# Reading the interface between a minibinder and a DUF2007 protein

A histidine sits at the heart of this site, on a target strand approached by both a strand and a helix of the binder. The target is a DUF2007 domain-containing protein from Streptomyces, and the binder has 76 residues. Every structure here is predicted, and every binding verdict is drawn from those predictions without measurement.

Target sequence: MAAINDPTTVFEALIAAHGIQVVELDSPFDGLYGHYLQHKDGTRLLVVPAGQDPSTRLWAARALLAHQGVMPV

Starting binder: SSRAEKLLALLRRFLKDIDKGEVYGTPVKKPKKAEPPPPPPALAAAIAALSPEERKEMSKKIIELAIKNLEKKLNN

Structure prediction before any mutation:
Amino acid sequence: MAAINDPTTVFEALIAAHGIQVVELDSPFDGLYGHYLQHKDGTRLLVVPAGQDPSTRLWAARALLAHQGVMPV
Amino acid sequence: SSRAEKLLALLRRFLKDIDKGEVYGTPVKKPKKAEPPPPPPALAAAIAALSPEERKEMSKKIIELAIKNLEKKLNN
């Protein structure tokens, strides 16, 4: 009950709600928090660096979804 | 594992289809300062600064890296 604001839990709920599958890379993304990919068939992927700070990862997901017009800022 | 194999198949299809205009990629850039990232409207402006060809090439590179990463995991 009390842990619903935990960044990892919120991130996982957010990607599940939007049907986004997560792929982690061991290699660093110079200059990027992540990269979103969408196919015309509706498949959605989010590529992120492994070991990323959970709060940073959640912010990237929120920023992406607000850009797509799905989630307000 | 089955999940890794499914993701690999998806990524290979994305790589095949991106030159057909069937895949759209959106980078999420780090801010220049160490402070928290700017609001999402600033992200939209940063994305708009990339040409369609620049965005496609960045997306192809990311897809290729993800494929190599998953192939490595499946060979362990």

That histidine is target His35. The binder's first helix lies against target Val23, Leu37 and Leu45, and its second meets target Phe29, His35 and Val47. Between the helices, a binder loop and short strand form backbone hydrogen bonds with the target stretch from Gly31 to Lys40. Each round makes substitutions in the incumbent, the best binder so far, and only an improvement is carried forward.

## The helices and the paired strand

Q: Round 1 makes Leu7Ile, Ala44Leu and Ile62Val. Is there any binding penalty?

A: None is predicted, and no bonus either. Ile7 still rests on target Gln21 and Val23, Val62 keeps target Phe29, His35 and Val47, and position 44 only grazes target His67 with either side chain. Trading similar hydrocarbon groups apparently preserves the packing that matters.

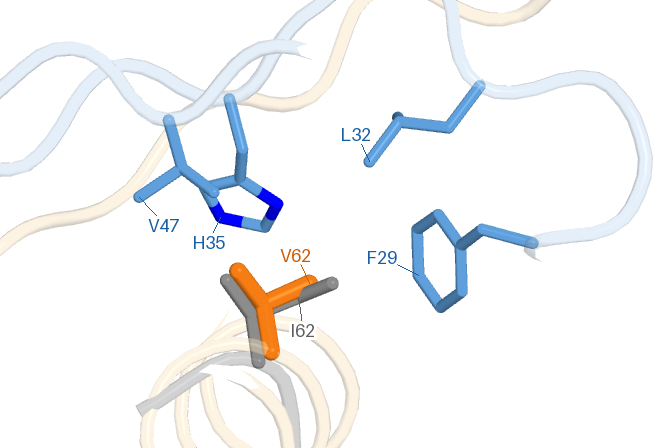
Ile62Val beside target Phe29, Leu32, His35 and Val47, with the old side chain gray, the new one orange and target residues blue. Here and below, any dashes link polar atoms that lie close in one sampled model; the discussion ignores those that don't recur across predictions.

Q: Which label fits Lys30Ser in round 2: beneficial, detrimental or neutral?

A: Neutral, by prediction. Just past the binder strand, serine gives up lysine's packing against target Gly31 and Leu32. It keeps target Tyr33 and the backbone hydrogen bond to Gly31, which needs no long side chain.

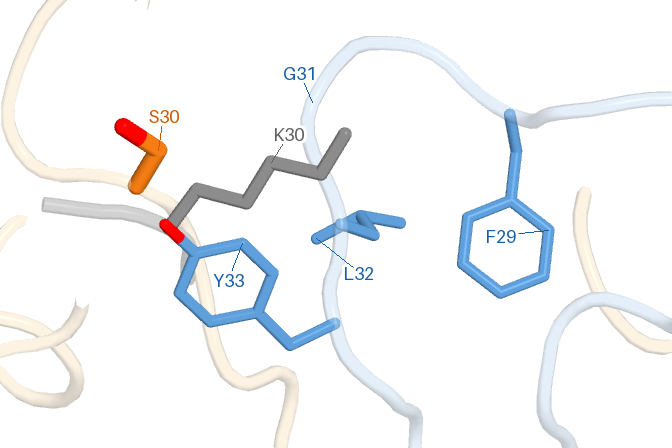
Lys30Ser with target Phe29, Gly31, Leu32 and Tyr33.

Q: Does the round 3 variant, with Gly21Trp, Ser59Lys and Leu65Val, retain less affinity than the incumbent?

A: Yes, far less is predicted. In the incumbent, loop residue Gly21 has no lasting contact, while on the second helix Ser59 hydrogen-bonds to target His35 and Leu65 meets target Leu25. The variant cannot be placed reliably, so its contacts are unknown and no single substitution can be blamed.

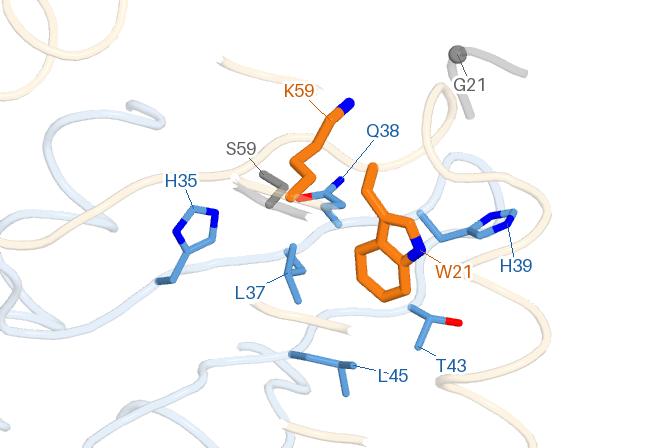
Gly21Trp and Ser59Lys laid onto the incumbent's pose, near target His35, Leu37 and His39.

Q: Does Val28Ala, in round 4, cost any binding?

A: No, it brings a predicted bonus. This strand position keeps its backbone bonds to target Tyr33 and Gly34 and its contact with Leu64, but stops packing against Tyr33, Gly34 and Ala60. Elsewhere, binder Tyr24 reaches target Gln68 and binder Ile62 reaches target Leu25. The smaller side chain may let the strand settle more comfortably. The Ala28 variant becomes the incumbent.

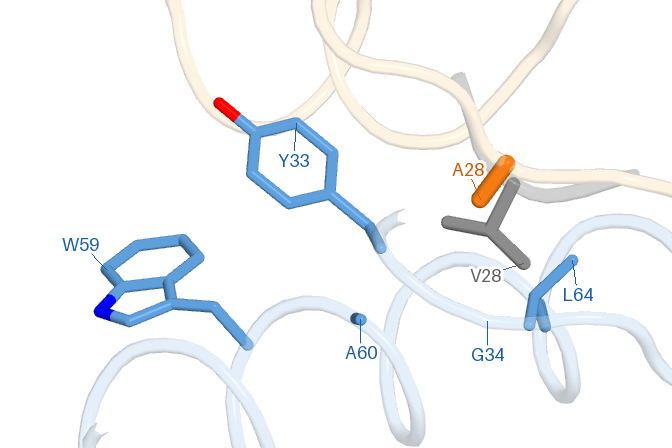
Val28Ala among target Tyr33, Gly34, Trp59, Ala60 and Leu64.

## The loop before the strand and the flanking helices

Q: Is Gly25Tyr, in round 5, beneficial, detrimental or neutral?

A: Strongly detrimental in the prediction. Glycine skims target His35, Tyr36 and Leu37. Tyrosine packs against Leu37, but binder Val23 loses target His39 and binder Tyr24 loses target Gln68. The loop probably needs glycine's small size or its unusual freedom of backbone angles.

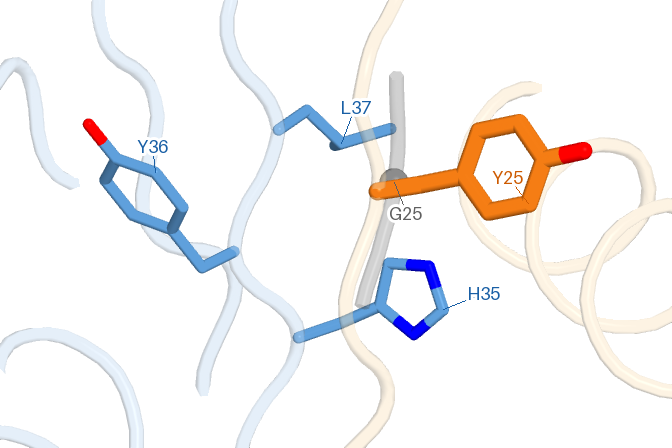
Gly25Tyr beside target His35, Tyr36 and Leu37.

Q: Round 6 combines Glu22Gln, Thr26His and Ile62Met. Does it retain less affinity than the incumbent?

A: No, predicted affinity is about the same. Gln22 keeps its backbone bond and packing with target Lys40. His26 stays paired with target Tyr36 while exchanging Leu64 and Gln68 for His67. The longer Met62 keeps target Leu25, His35 and Val47 and adds Phe29 and Leu32, yet the combination gains nothing.

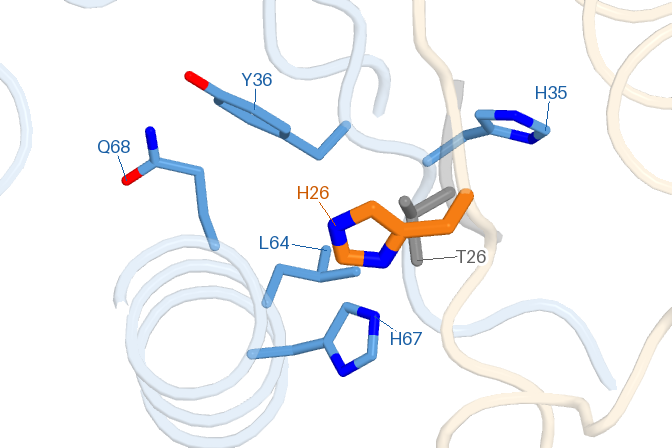
Thr26His with target Tyr36, Leu64, His67 and Gln68.

Q: Any binding penalty from Asn69Ser in round 7?

A: Neither penalty nor bonus is computed. On the second helix, serine, like asparagine, touches target Leu25 and Asp26 and hydrogen-bonds to Asp26, now through that residue's backbone. A smaller polar group seems sufficient.

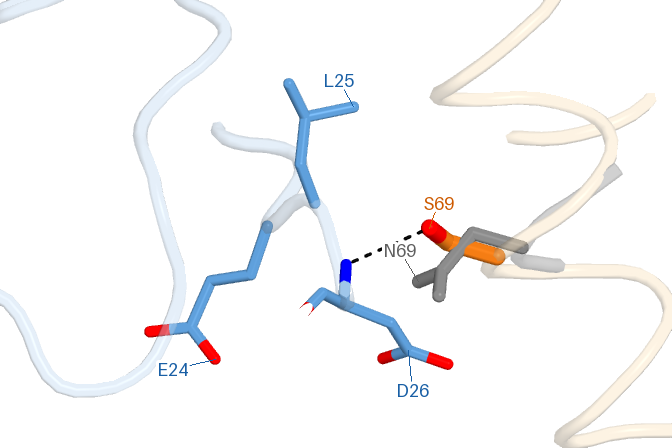
Asn69Ser near target Glu24, Leu25 and Asp26.

Q: Choose a label for Tyr24Asp in round 8: beneficial, detrimental or neutral.

A: Neutral, as modelled. Aspartate loses the ring's contact with target Gln68 but preserves the backbone pairing with target Gln38. This suggests that position 24 contributes chiefly through its main chain.

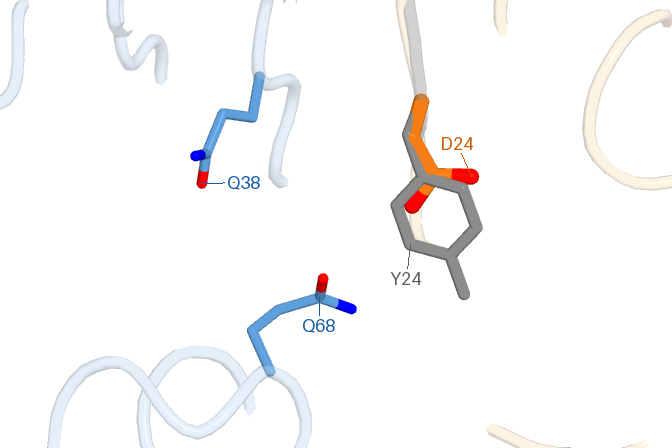
Tyr24Asp with target Gln38 and Gln68.

Q: Round 9 brings Thr26Pro, Pro27Val and Lys61Glu. Does this variant hold less affinity than the incumbent?

A: No, it is predicted to hold more. Thr26 touches target Leu64 and hydrogen-bonds to Gln68, whereas Pro26 nestles against target Tyr36, Leu64, His67 and Gln68. It keeps the Tyr36 pairing and adds a backbone hydrogen bond to target His35. Val27 rests on His35 as proline does, and Glu61, at a previously uninvolved position, just brushes target Phe29.

Proline's compact, rigid ring may both fill this space and steady the loop, although the round does not isolate its effect. All three substitutions join Ala28 in the new incumbent.

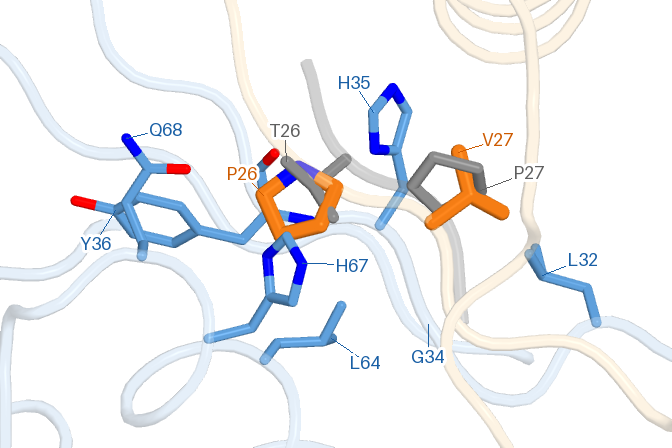
Thr26Pro and Pro27Val among target His35, Tyr36, Leu64, His67 and Gln68.

Q: Do Leu10Ile, Phe14Met and Tyr24Lys carry a binding penalty in round 10?

A: The prediction shows none, and no gain. On the first helix, Ile10 keeps target Gln21, Thr43 and Leu45, and Met14 covers target Leu37, His39, Thr43 and Leu45 as phenylalanine does. Lys24 keeps only its backbone bond to target Gln38. The patch under position 14 appears to accept hydrophobic bulk without an aromatic ring.

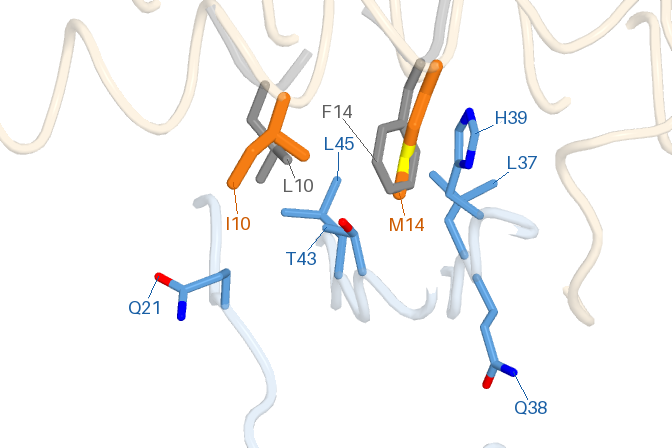
Phe14Met and Leu10Ile with target Gln21, Leu37, His39, Thr43 and Leu45.

Q: Round 11 makes Tyr24Lys alone. Beneficial, detrimental or neutral?

A: The computed effect is neutral. Lysine drops tyrosine's packing against target Gln38 and Gln68 and its additional hydrogen bond to Gln38. The backbone pairing survives, as it does with aspartate, which again points to the main chain.

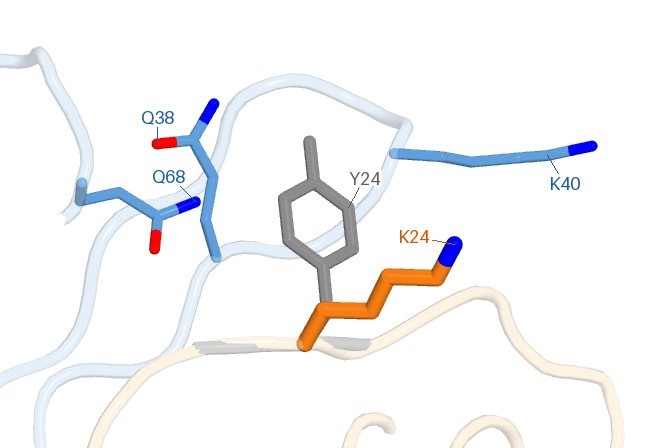
Tyr24Lys near target Gln38, Lys40 and Gln68.

Q: With Glu22Asn, Gly25Leu and Lys73Arg, does the round 12 variant retain less affinity?

A: Yes, its predicted affinity falls sharply. Asn22 stays paired with target Lys40 but no longer packs against it, and position 73 remains out of steady contact. Leu25 merely grazes target Gln68, while neighbouring binder Pro26 loses its backbone bonds to target His35 and Tyr36. Given round 5, replacing Gly25 is the likeliest cause, though it is not isolated here.

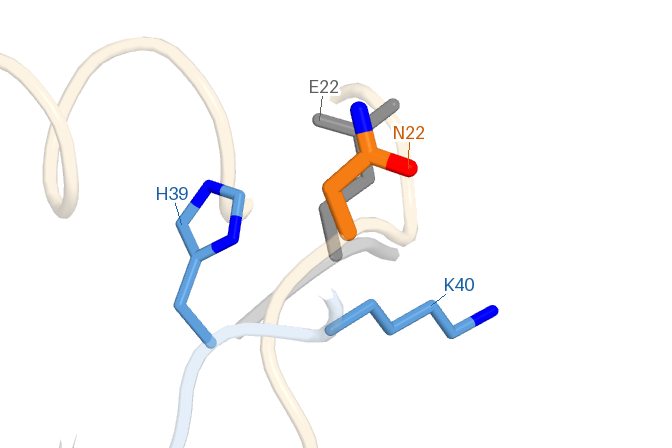
Glu22Asn beside target His39 and Lys40.

## Around target Phe29, Tyr33 and Trp59

Q: Is there a binding penalty for Ile62Met by itself in round 13?

A: Yes, a penalty is predicted. Methionine keeps target Phe29 and His35 and reaches Leu25 and Leu32, but leaves Val47. Binder Lys29 also loses its contacts with target Asp30, Gly31 and Leu32. In round 6, with a different incumbent and companion substitutions, Met62 keeps Val47 and the variant ties, so its fit probably depends on its surroundings.

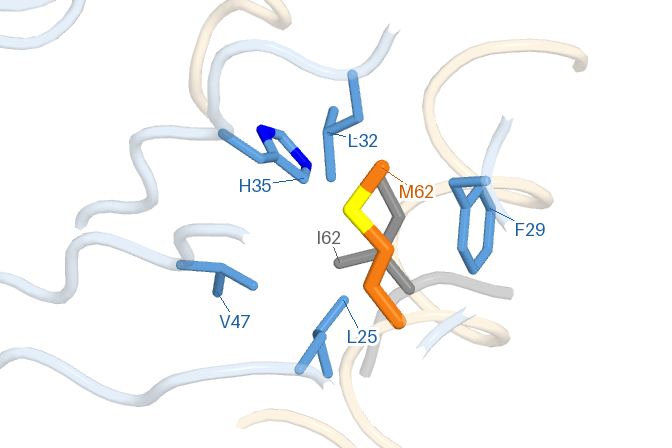
Ile62Met among target Leu25, Phe29, Leu32, His35 and Val47.

Q: How should Lys30Arg in round 14 be labelled: beneficial, detrimental or neutral?

A: Neutral, in the prediction. Arginine keeps lysine's contacts with target Gly31 and Tyr33 and adds a salt bridge to target Asp30. The cost of taking charged groups out of water may cancel that attraction.

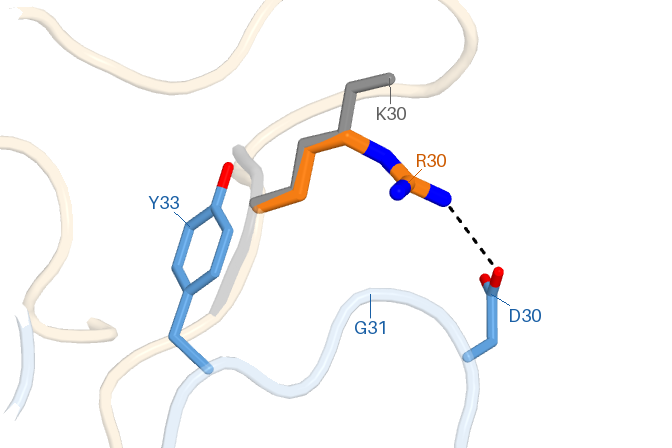
Lys30Arg with target Asp30, Gly31 and Tyr33.

Q: Does Leu43Met, in round 15, leave the binder with less affinity?

A: No, the expected affinity is about level. In the long loop after the binder strand, leucine touches target Trp59 and Ala63, while methionine touches only Trp59. The Ala63 contact seems dispensable at this position.

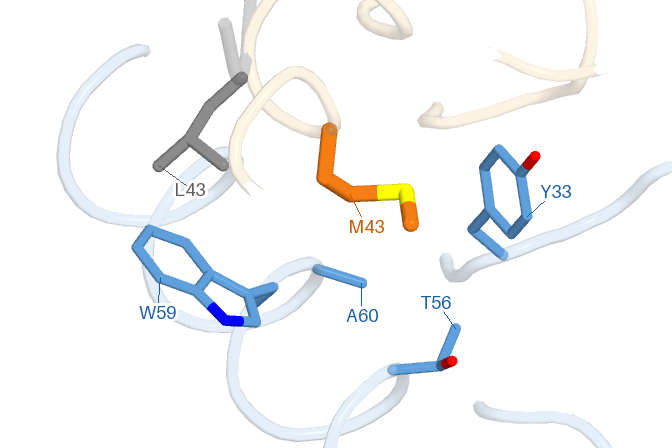
Leu43Met, with the old binder laid onto the new pose, near target Tyr33, Thr56, Trp59 and Ala60.

Q: Round 16 makes Tyr24Leu, Lys29Ala and Ile62Met. Any binding penalty?

A: Yes, modelled binding is weaker. Leu24 keeps only the backbone bond to target Gln38. Ala29 loses lysine's hydrogen bond to target Asp30 and most of its contact with Gly31 and Leu32. Met62 again trades target Val47 for Leu25 and Leu32. Round 13 suggests that methionine could suffice for this loss, leaving the role of Ala29 unresolved.

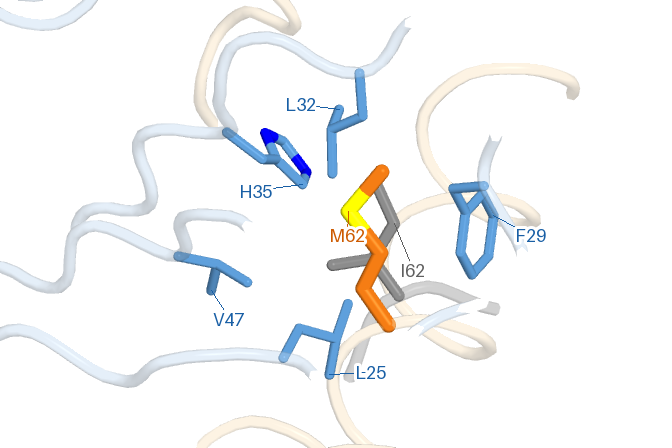
Ile62Met beside target Leu25, Phe29, Leu32, His35 and Val47.

## Helix and loop contacts across the target's strands

Q: Are Leu11Ala, Arg13Glu and Glu22Leu together beneficial, detrimental or neutral in round 17?

A: They are predicted to be neutral. Ala11 lets go of target Val23, and Glu13 replaces a salt bridge to target Asp41 with a nearby like charge. Leu22 keeps its contacts with target Lys40 and adds His39. New packing may offset the losses, or those first-helix contacts may matter little.

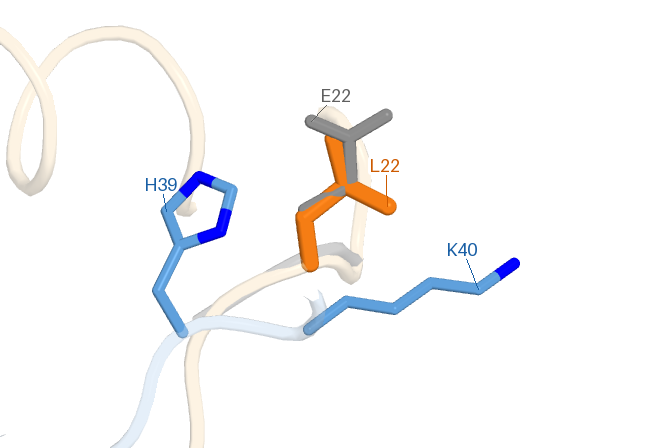
Glu22Leu with target His39 and Lys40.

Q: Does the round 18 variant, with Leu7Lys, Leu11Gln and Ile62Lys, retain less affinity than the incumbent?

A: Yes, much less by prediction. In the incumbent, both leucines lie against target Val23, and Ile62 sits among target Phe29, His35 and Val47. No dependable arrangement emerges for the variant. Burying charged or polar groups on these largely nonpolar surfaces is plausibly costly, but each substitution's share is unknown.

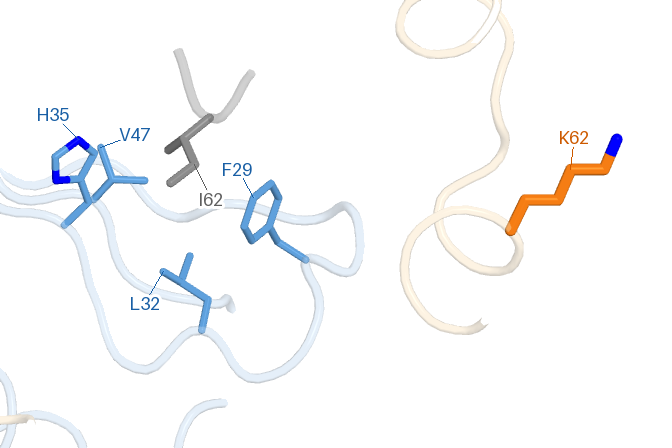
Ile62Lys laid onto the incumbent's pose, among target Phe29, Leu32, His35 and Val47.

Q: Do Pro26Ile, Leu43Ile and Asn69Arg impose a binding penalty in round 19?

A: Yes, the prediction shows one. Ile26 stays paired with target Tyr36 but loses the His35 hydrogen bond and Gln68 contact. Ile43 leaves target Trp59 and scarcely reaches Ala63. Arg69 exchanges hydrogen bonds to target Asp26 and Ser27 for an Asp26 salt bridge, a bond to Glu24 and packing against Leu25. Poorer loop packing may outweigh these gains, though the effects cannot be separated.

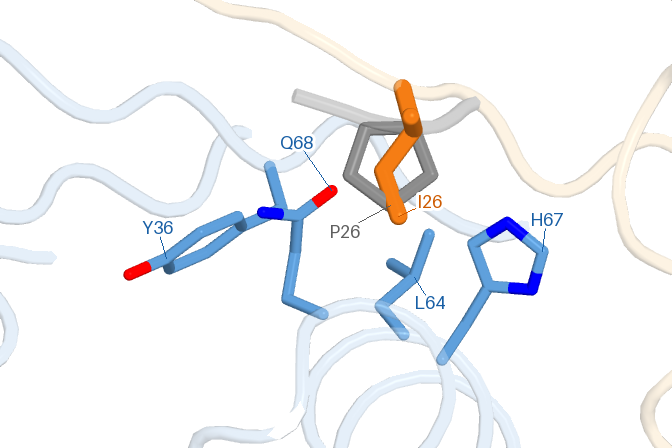
Pro26Ile with target Tyr36, Leu64, His67 and Gln68.

## The whole interface

The best design is the round 9 incumbent, carrying Thr26Pro, Pro27Val, Val28Ala and Lys61Glu. It is predicted to bind far better than the starting design, with a confidently modelled interface.

Its sequence: SSRAEKLLALLRRFLKDIDKGEVYGPVAKKPKKAEPPPPPPALAAAIAALSPEERKEMSKEIIELAIKNLEKKLNN

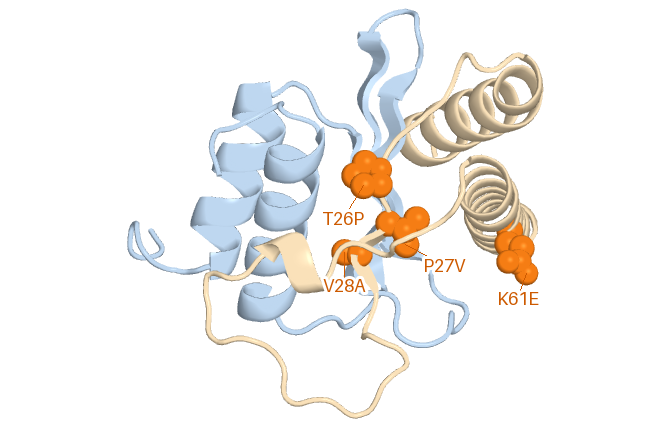
The final complex, with the target pale blue, the binder pale orange and side chains that differ from the start as orange spheres.

The predictions favor a binder whose residues 22 to 30 follow the target backbone closely. That means glycine at 25, a small alanine at 28, and proline at 26 with valine at 27, a pair whose benefit is seen only together with Glu61. Positions 22, 24 and 30 pair through their backbones and accept varied side chains.

On the helices, the predictions favor a branched hydrophobic residue at 62, isoleucine or valine, against target Phe29, His35 and Val47. Hydrophobic residues at 10 and 14 cover the patch around target Leu45, and a small polar residue suits position 69 beside target Asp26. The things to avoid are bulk at 25, methionine at 62 in the final design, charged or polar groups at 7, 11 and 62 together, and the combination of Trp21, Lys59 and Val65. An added salt bridge or a wider spread of contacts does not by itself ensure better predicted binding.